# Reshaping a nanobody interface against a Sordariales MADS-box protein

The starting design was a 119-residue nanobody (VHH), modelled against a MADS-box domain-containing protein from Sordariales, possibly a single domain of it. All structures and outcomes here came from computation, not from experimental measurement.

Target sequence: MRPTATAAAKSEAKRQSTKAFKRRKTLTKKAHEFYMDCGFEILLLLQKGSGRSYIYTSSGIPSSWHPIVEGLKQTYPLPIVYTPVTLAKEQSQKVLASS

Starting nanobody: EVQLLESGGGLVQPGGSLRLSCAASGRTSLINHMAWFRQAPGKERELVSEINGEGFTYYADSVKGRFTISRDNSKNTLYLQMNSLKPEDTAVYYCNARYHGLDDEPNYWGQGTLVTVSS

A model of the two together, with the target as the first chain:
């Protein structure tokens, strides 16, 4: 069956959404590795258009950066925030599930 | 998985107060966002308030200044303090929780607790 123009548009949108999800996951993990392995403090902010914000913040970011994160308190959807602690918990649970 | 159980609903007069609780059990360590939704008869479910793991909060305009969302991570419990209640607040209130957003974000819902504001 040949996809309609609407079906083709939906398939392309899903492909781009899946690509963005995988790229965001990889970028966040690399930011975390950079903090852990190289000692940089990192604030990673991602948003597509007016959509949800995704944040990674290492443990010791400079206080001068805090107003940026605080400014997101008034936005909706609320941002999803990753930290070294939350990523460590996620890693531990993946290891337990795979064993 | 995560199980959510709401409590604290009941009948209250206009101007009164109630405090709703939502106890989370199961694999709760990855919960990022928790929220209260409500649904009045014949209406769509609507967001009332949301809180994330970093303490950022959101309130619908209709409840700002009257409702306060909070969570107690040691008890894995979400709260909604509802003051100055109005008949328009009558609804079934639902607890919602979402996992850590790095992977897929499964949603979990409680079964709801009824709040009736009536004289």
């Amino acid at each position: 069956m040949r996809p309609t123009a609407t079906a083709a548009a939906k398939s392309e949108a899903k492909r781009q959404s899946t690509k963005a999800f995988k790229r965001r996951k990889t970028l966040t993990k690399k930011a975390h590795e950079f903090y852990m392995d190289c000692g940089f403090e990192i604030l990673l902010l991602l948003q597509k258009g007016s959509g949800r914000s995704y944040i990674y913040t290492s443990s010791g970011i400079p206080s001068s950066w805090h107003p940026i994160v605080e400014g997101l308190k008034q936005t909706y959807p609320l941002p999803i925030v990753y930290t070294p602690v939350t990523l460590a918990k996620e890693q531990s649970q993946k290891v337990l599930a795979s064993s | 998985e995560v199980q959510l159980l709401e409590s604290g609903g009941g009948l209250v007069q206009p101007g009164g107060s109630l405090r709703l609780s939502c106890a989370a059990s199961g694999r709760t360590s990855l919960i990022n966002h928790m929220a209260w939704f409500r649904q009045a008869p014949g209406k769509e479910r609507e967001l009332v308030s949301e809180i994330n793991g970093e303490g950022f909060t959101y309130y619908a305009d209709s409840v700002k200044g009257r409702f306060t969302i909070s969570r107690d991570n040691s008890k894995n419990t979400l709260y909604l303090q509802m003051n100055s209640l109005k008949p328009e607040d009558t609804a079934v209130y639902y607890c919602n929780a979402r996992y850590h957003g790095l992977d897929d974000e499964p949603n979990y819902w409680g079964q709801g607790t009824l709040v009736t504001v009536s004289s």

Numbering runs sequentially along each chain and follows no antibody scheme. Target residues are always marked as such, and all others belong to the nanobody.

CDR2 and the neighbouring framework lay across a target loop that includes Tyr76, Leu78 and Pro79. Phe56 rested between that loop and the preceding helix, while Asn52 and the CDR1 residue His33 hydrogen-bonded to the backbone of target Pro79. CDR3 reached a lysine-rich helical surface, where Leu102 made nonpolar contacts and Asp103 formed salt bridges with target Lys25 and Lys94. Arg98 sat near target Arg52. Each trial was built on the best design so far, the incumbent, and compared with it.

## CDR3 and CDR2 against the helices and loop

Trial 1 made the CDR3 substitution Asp104Gly and came out level with the starting design in the prediction. Neither residue held a lasting contact with the target. The pose shifted and Leu102 left target Thr28 and Leu87, but Asp103 also moved away from the like charge of target Glu90, so the effects may have cancelled. The substitution was not kept.

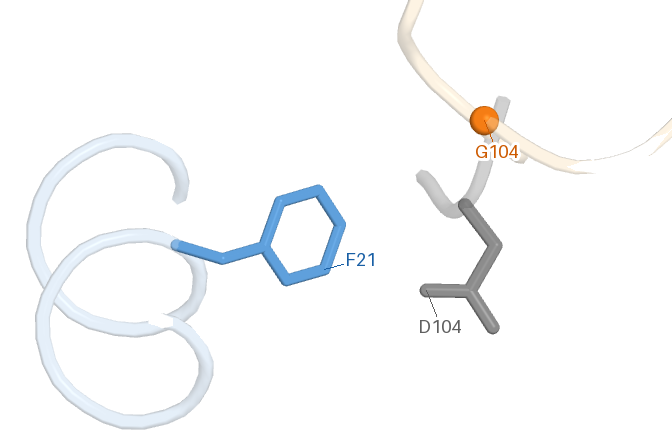
Asp104Gly with target Phe21, showing the old side chain in gray, the new one in orange and the target in blue. The close-ups each come from a single predicted structure, whose polar contacts are dashed; the discussion ignores those that don't recur across predictions.

Trial 2, Phe56Trp in CDR2, came out ahead and became the incumbent. Phenylalanine had touched target Leu72, Lys73, Leu78 and Pro79. Tryptophan kept these and extended to target Ile55, Val69 and Val81. The larger indole ring probably covered a mostly hydrophobic patch that the phenyl ring had left partly open.

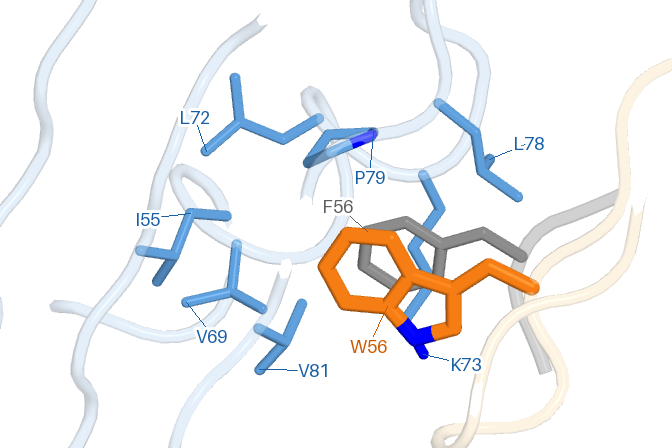
Phe56Trp among target Ile55, Val69, Leu72, Lys73, Leu78, Pro79 and Val81.

Trial 3 combined Ile51Leu and Asn52Arg in CDR2 with Leu102Phe in CDR3, and fell far behind. The variant could not be placed reliably on the target and was dropped. In the incumbent, Ile51 only grazed the target, but Asn52 bonded to the backbone of target Pro79 and Leu102 nestled among target Thr28, Lys29, Tyr82 and Leu87. Extra bulk at either close-fitting site might have disrupted the complex.

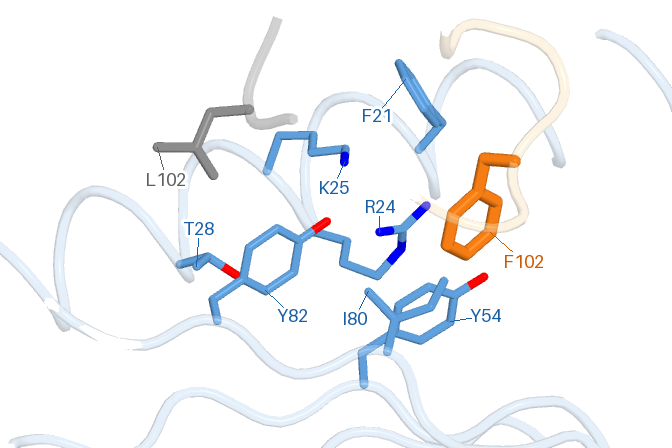
Leu102Phe, with the variant laid onto the earlier design's pose, near target Phe21, Lys25, Thr28 and Tyr82.

In trial 4, Glu54Arg in CDR2 and Asp103Ile in CDR3 left the prediction about where it was, and the incumbent stayed. Arg54 remained against target Val81 and added a salt bridge to target Glu70. Ile103 gave up salt bridges to target Lys29 and Lys94, but replaced the like-charge pairing with target Glu90 by packing and a backbone hydrogen bond. Gains and losses plausibly balanced.

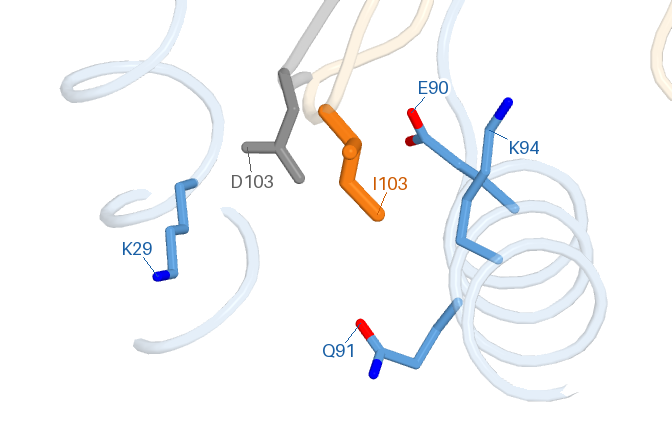
Asp103Ile beside target Lys29, Glu90, Gln91 and Lys94.

## CDR1 and the edges of the interface

Trial 5 paired His33Phe in CDR1 with Tyr99Phe in CDR3, came out behind and was set aside. Histidine had only brushed target Arg52 and Leu78, whereas Phe33 pressed against both and against target Pro79 and Ile80. Removing the Tyr99 hydroxyl eliminated its hydrogen bond to target Glu90. Either substitution could have been responsible, but added packing did not ensure a better design.

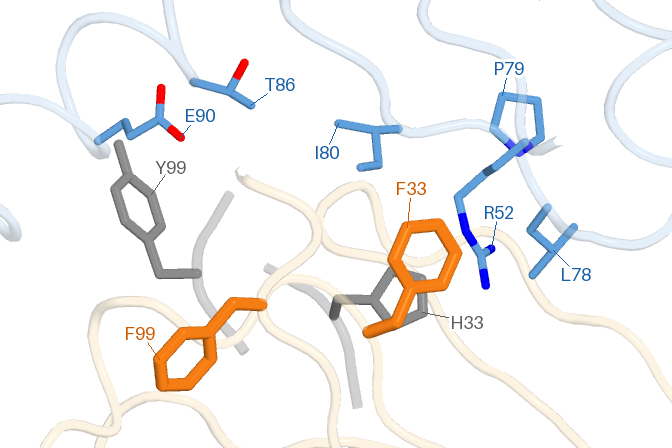
His33Phe and Tyr99Phe with target Arg52, Leu78, Pro79, Ile80 and Glu90.

Trial 6, Arg27Thr in CDR1, finished even with the incumbent and was not adopted. Arginine had made glancing contact with target Gln93 and Ala97, and threonine had no regular partner, suggesting a peripheral position. A salt bridge appeared between Glu105 and target Arg24 without evident benefit.

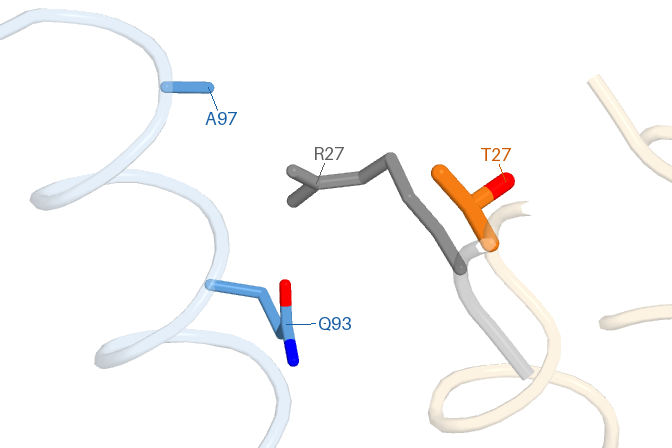
Arg27Thr near target Gln93 and Ala97.

Trial 7 introduced Ser29Asp in CDR1 and Tyr58Phe in CDR2, with no appreciable change in the prediction. The serine's hydrogen bond to target Gln93 disappeared. Meanwhile Phe58 spread onto target Gln74 and Thr75, keeping the tyrosine's contact with target Tyr76. Neither substitution was carried forward.

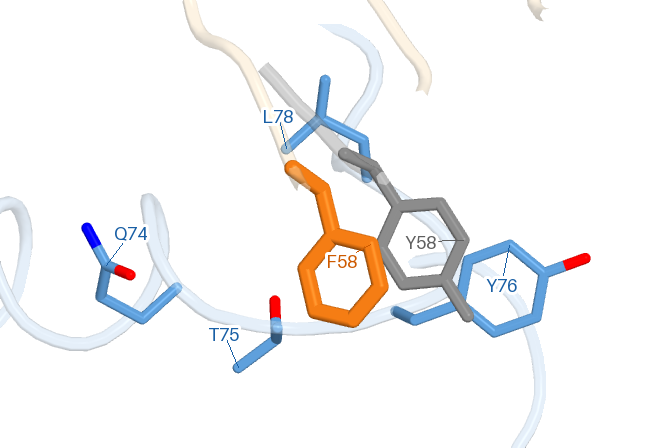
Tyr58Phe with target Gln74, Thr75, Tyr76 and Leu78.

At the same positions, trial 8 made Ser29Phe and Tyr58Leu, which came out ahead and entered the incumbent. Phe29 also lost the bond to target Gln93 and found no stable replacement. Leu58 lay along target Gln74, Thr75, Tyr76 and Leu78, and elsewhere Asp104 gained a hydrogen bond to target Ser17. A branched aliphatic side chain may have followed the loop better than a flat ring, although Leu58 was never tested alone.

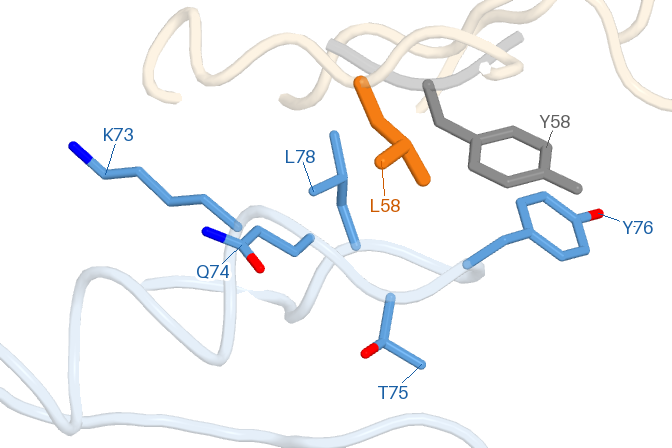
Tyr58Leu with target Lys73, Gln74, Thr75, Tyr76 and Leu78.

## The CDR2 face and the charges of CDR3

Trial 9 put Glu50Trp, Ile51Trp and Trp56Tyr into CDR2 and ended far behind, so the incumbent stood. No dependable pose emerged. Glu50 had lain against target Tyr76 and hydrogen-bonded to the backbone of target Leu78, a role that a bulky indole would be unlikely to fill. Crowding at position 51 or the smaller ring at 56 could also have contributed.

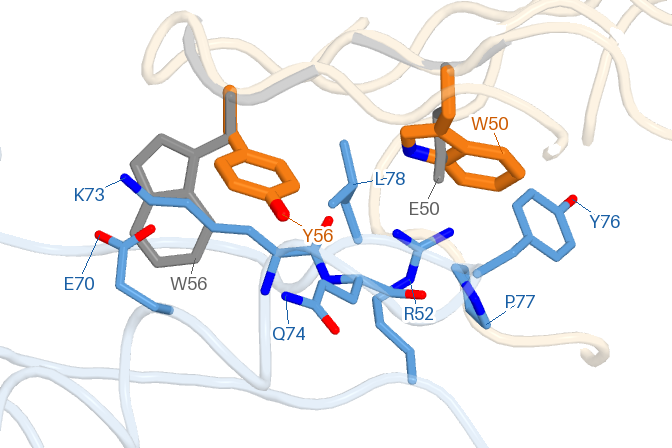
Trp56Tyr and Glu50Trp, with the variant laid onto the earlier design's pose, near target Lys73, Tyr76, Pro77 and Leu78.

Trial 10, Glu54Leu in CDR2, roughly tied with the incumbent and was not retained. Leucine kept the contact with target Val81 and added target Ile61, both suitable hydrophobic partners. However, the pose moved and His33 lost its hydrogen bonds to the target loop's backbone, perhaps offsetting the gain.

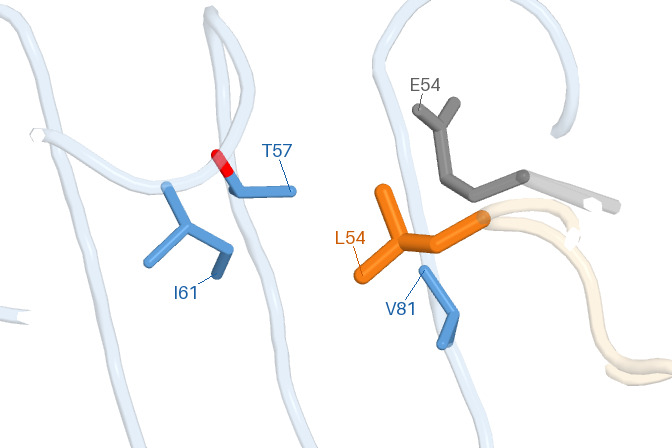
Glu54Leu, with the old binder laid onto the new pose, near target Thr57, Ile61 and Val81.

Trial 11 changed CDR3 through Arg98Glu, Asp104Gly and Pro106Trp, and the variant moved ahead to become the incumbent. Arg98 had held a positive charge beside target Arg52, and glutamate turned that pairing into a salt bridge. Gly104 lost the bond to target Ser17 and only skimmed target Phe21, while Trp106, like the proline, had no persistent contact.

The charge reversal was the most plausible explanation, especially as Asp104Gly had been neutral in the starting design, but it was not isolated. The pose also shifted, bringing Phe29 onto target Gln93, letting Tyr99 bond to target Glu90 and drawing His33 off the loop backbone.

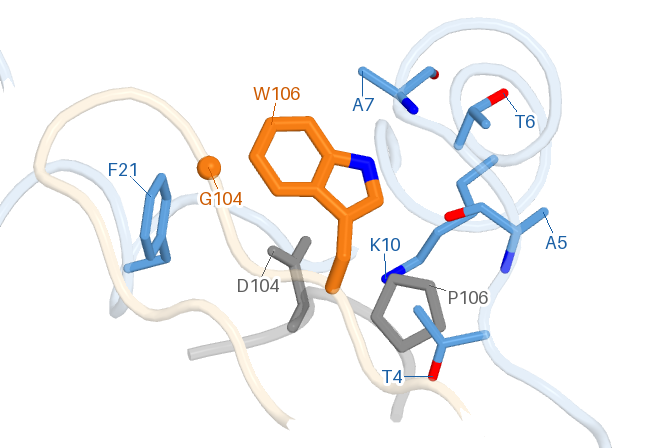
Asp104Gly and Pro106Trp, with the old binder laid onto the new pose, shown with target Thr4 to Ala7, Lys10 and Phe21.

With Phe29His in CDR1 and Trp56Gln in CDR2, trial 12 dropped far behind and was discarded. His29 preserved the contact with target Gln93. Gln56, however, touched only target Lys73, abandoning target Val69, Leu78, Pro79 and Val81, and Asn52 lost its hydrogen bond to the target backbone. This pointed to a smaller, polar side chain being a poor match for the hydrophobic patch.

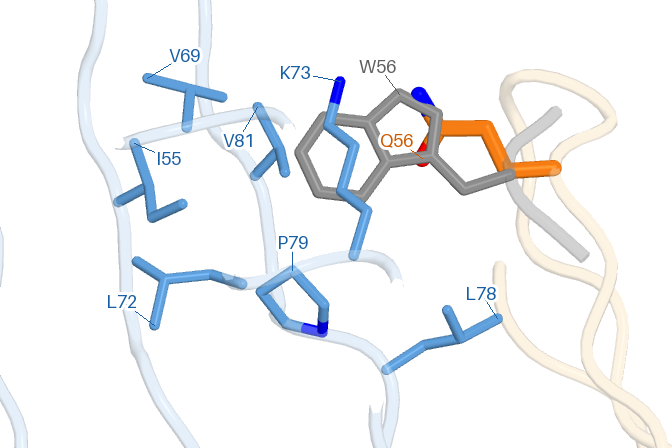
Trp56Gln with target Val69, Lys73, Leu78, Pro79 and Val81.

Trial 13 made the single reversion Trp56Phe and also came out far behind. Phenylalanine held target Lys73 and Leu78 but no longer reached target Val69, Pro79 or Val81, and Glu50 slipped off target Tyr76 and Pro77. Aromatic character alone was apparently insufficient without the indole's reach. Trp56 stayed.

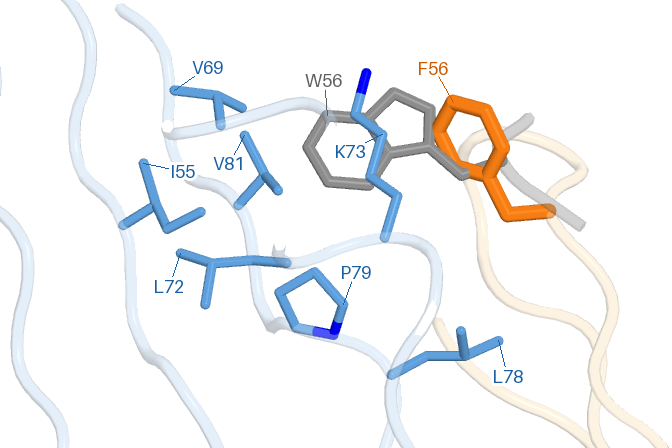
Trp56Phe with target Val69, Lys73, Leu78, Pro79 and Val81.

## The loop backbone and the adjoining strand

Trial 14, His33Asn in CDR1 with Tyr99Glu in CDR3, came out ahead in the prediction, and both were carried forward. Asn33 kept the histidine's contact with target Ile80 and added a hydrogen bond to the backbone of target Leu78. Glu99 lost the bond to target Glu90 and made no lasting contact, while Trp56 eased off target Leu78 and Val81.

Because the Tyr99 bond vanished both here and in trial 5, its loss could not explain the opposite outcomes. A small polar residue at 33 may have suited the exposed backbone better than a ring, though an effect of Glu99 remained possible.

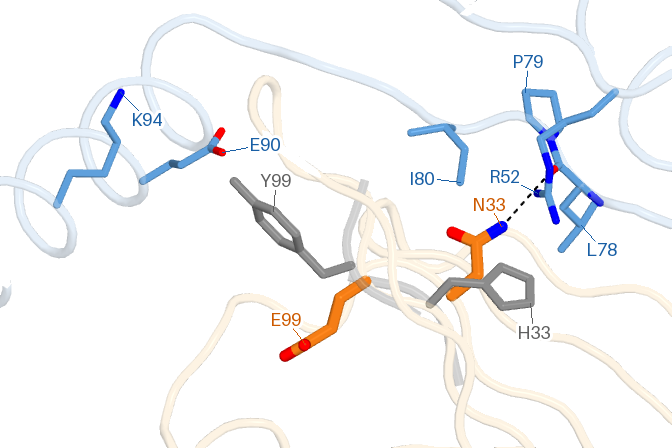
His33Asn and Tyr99Glu with target Leu78, Pro79, Ile80, Glu90 and Lys94.

Trial 15 made the adjacent CDR2 substitutions Gly53Leu and Glu54Leu and ran level, leaving the incumbent in place. Leu53 lightly touched target Val81 and Thr86, where glycine had had no regular contact. Leu54 again added target Ile61 to its contact with target Val81. As in trial 10, more hydrophobic surface here brought no net advantage.

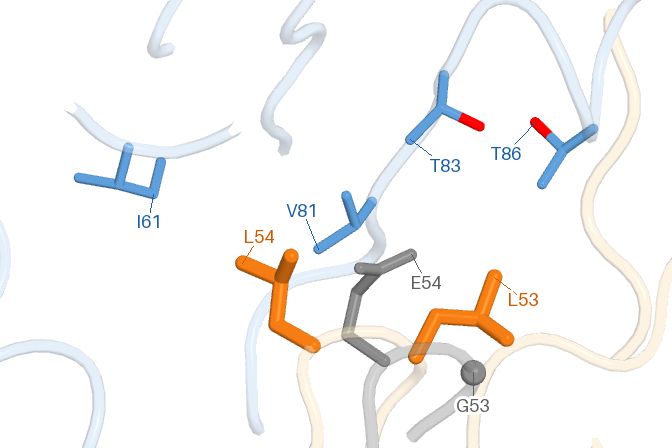
Glu54Leu and Gly53Leu near target Ile61, Val81, Thr83 and Thr86.

Asn52Tyr, the only substitution in trial 16, put the design far behind and was rejected. This CDR2 asparagine had rested on target Leu78 and bonded to the backbone of target Pro79, whereas tyrosine found no stable contact. The pose shifted, Asn33 lost its bond to target Leu78, and framework Phe37 left target Tyr76. The ring was probably too large for a site suited to a short amide, in keeping with the result for the Arg52-containing variant in trial 3.

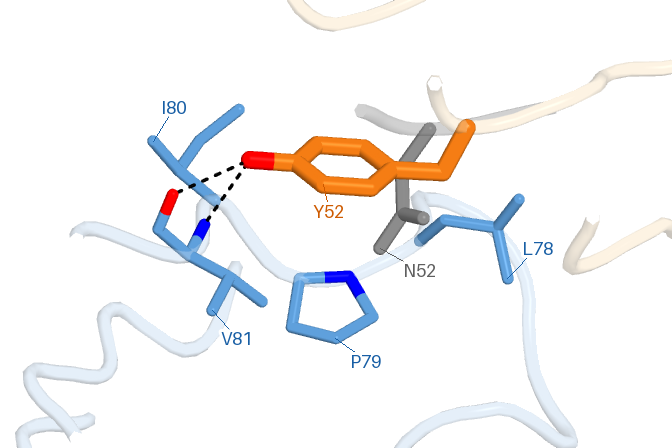
Asn52Tyr with target Leu78, Pro79, Ile80 and Val81.

Trial 17 joined Gly53Leu with Thr57Arg in CDR2 and came out neither ahead nor behind. Leu53 just reached target Thr86, and Arg57, like threonine, only skirted target Lys73 and Leu78. Both positions seemed too marginal to matter much, and the incumbent was unchanged.

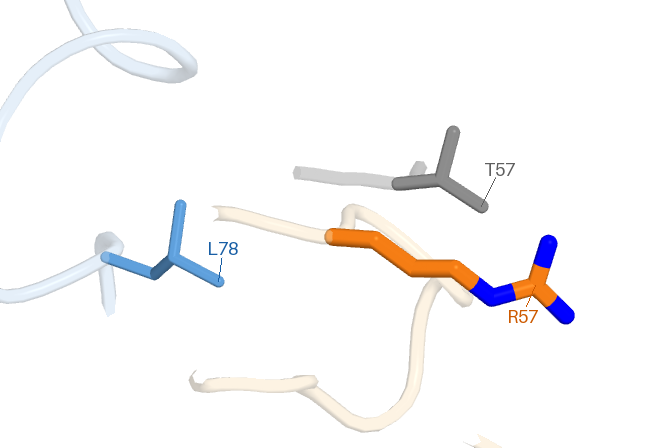
Thr57Arg near target Leu78.

Trial 18 tested Gly53Leu alone, and the prediction again stayed level. Leucine made only faint contact with target Thr86, while Asn52 lost its packing against target Leu78. The position evidently had room for a side chain but gained little from this one, so glycine remained.

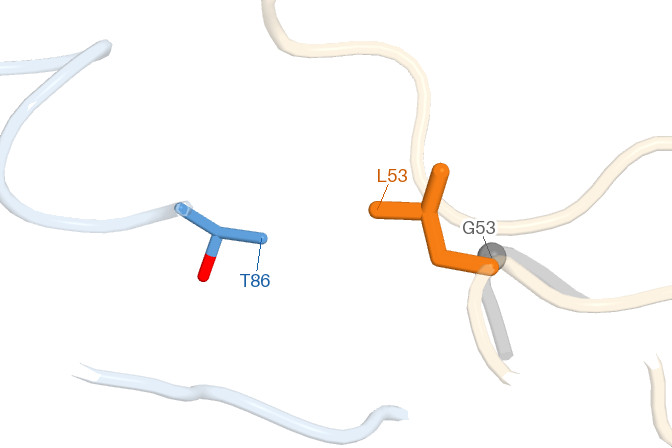
Gly53Leu near target Thr86.

## The whole interface

The best design overall came from trial 14 and finished far ahead of the start, with a confidently predicted interface. It carried Ser29Phe, His33Asn, Phe56Trp, Tyr58Leu, Arg98Glu, Tyr99Glu, Asp104Gly and Pro106Trp.

Final nanobody: EVQLLESGGGLVQPGGSLRLSCAASGRTFLINNMAWFRQAPGKERELVSEINGEGWTLYADSVKGRFTISRDNSKNTLYLQMNSLKPEDTAVYYCNAEEHGLDGEWNYWGQGTLVTVSS

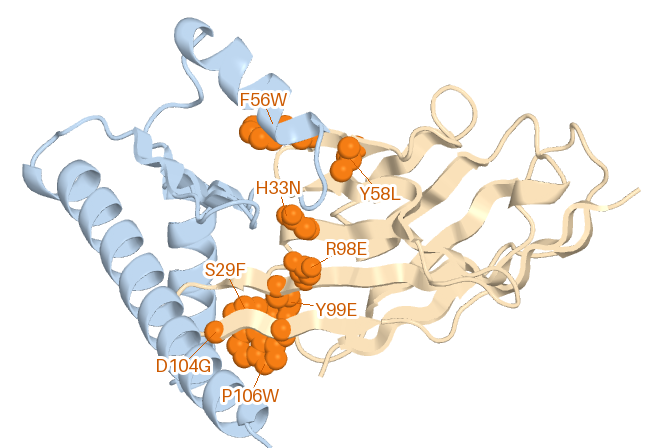
The final complex, with the target in pale blue, the nanobody in pale orange and the side chains that differ from the start as orange spheres.

The predictions favored a binder that fitted closely around the target loop from Thr75 to Pro79. Single substitutions gave the firmest support to tryptophan at 56, covering the adjacent hydrophobic patch, and a compact asparagine at 52, bonding to the loop backbone. Combined substitutions suggested a small polar residue at 33, leucine at 58 and an acid at 98 opposite target Arg52. The best model also kept Glu50 on the loop, Leu102 against the helices and Glu105 paired with target Arg24 and Lys25, though none was tested individually.

The predictions argued against shrinking Trp56, enlarging Asn52 or adding bulk at several close-fitting positions together. New contacts from positions 53 and 54 were tolerated but unrewarded. What they favored was a broad ring on the hydrophobic patch, compact hydrogen-bonding groups on the loop backbone and a complementary charge facing target Arg52.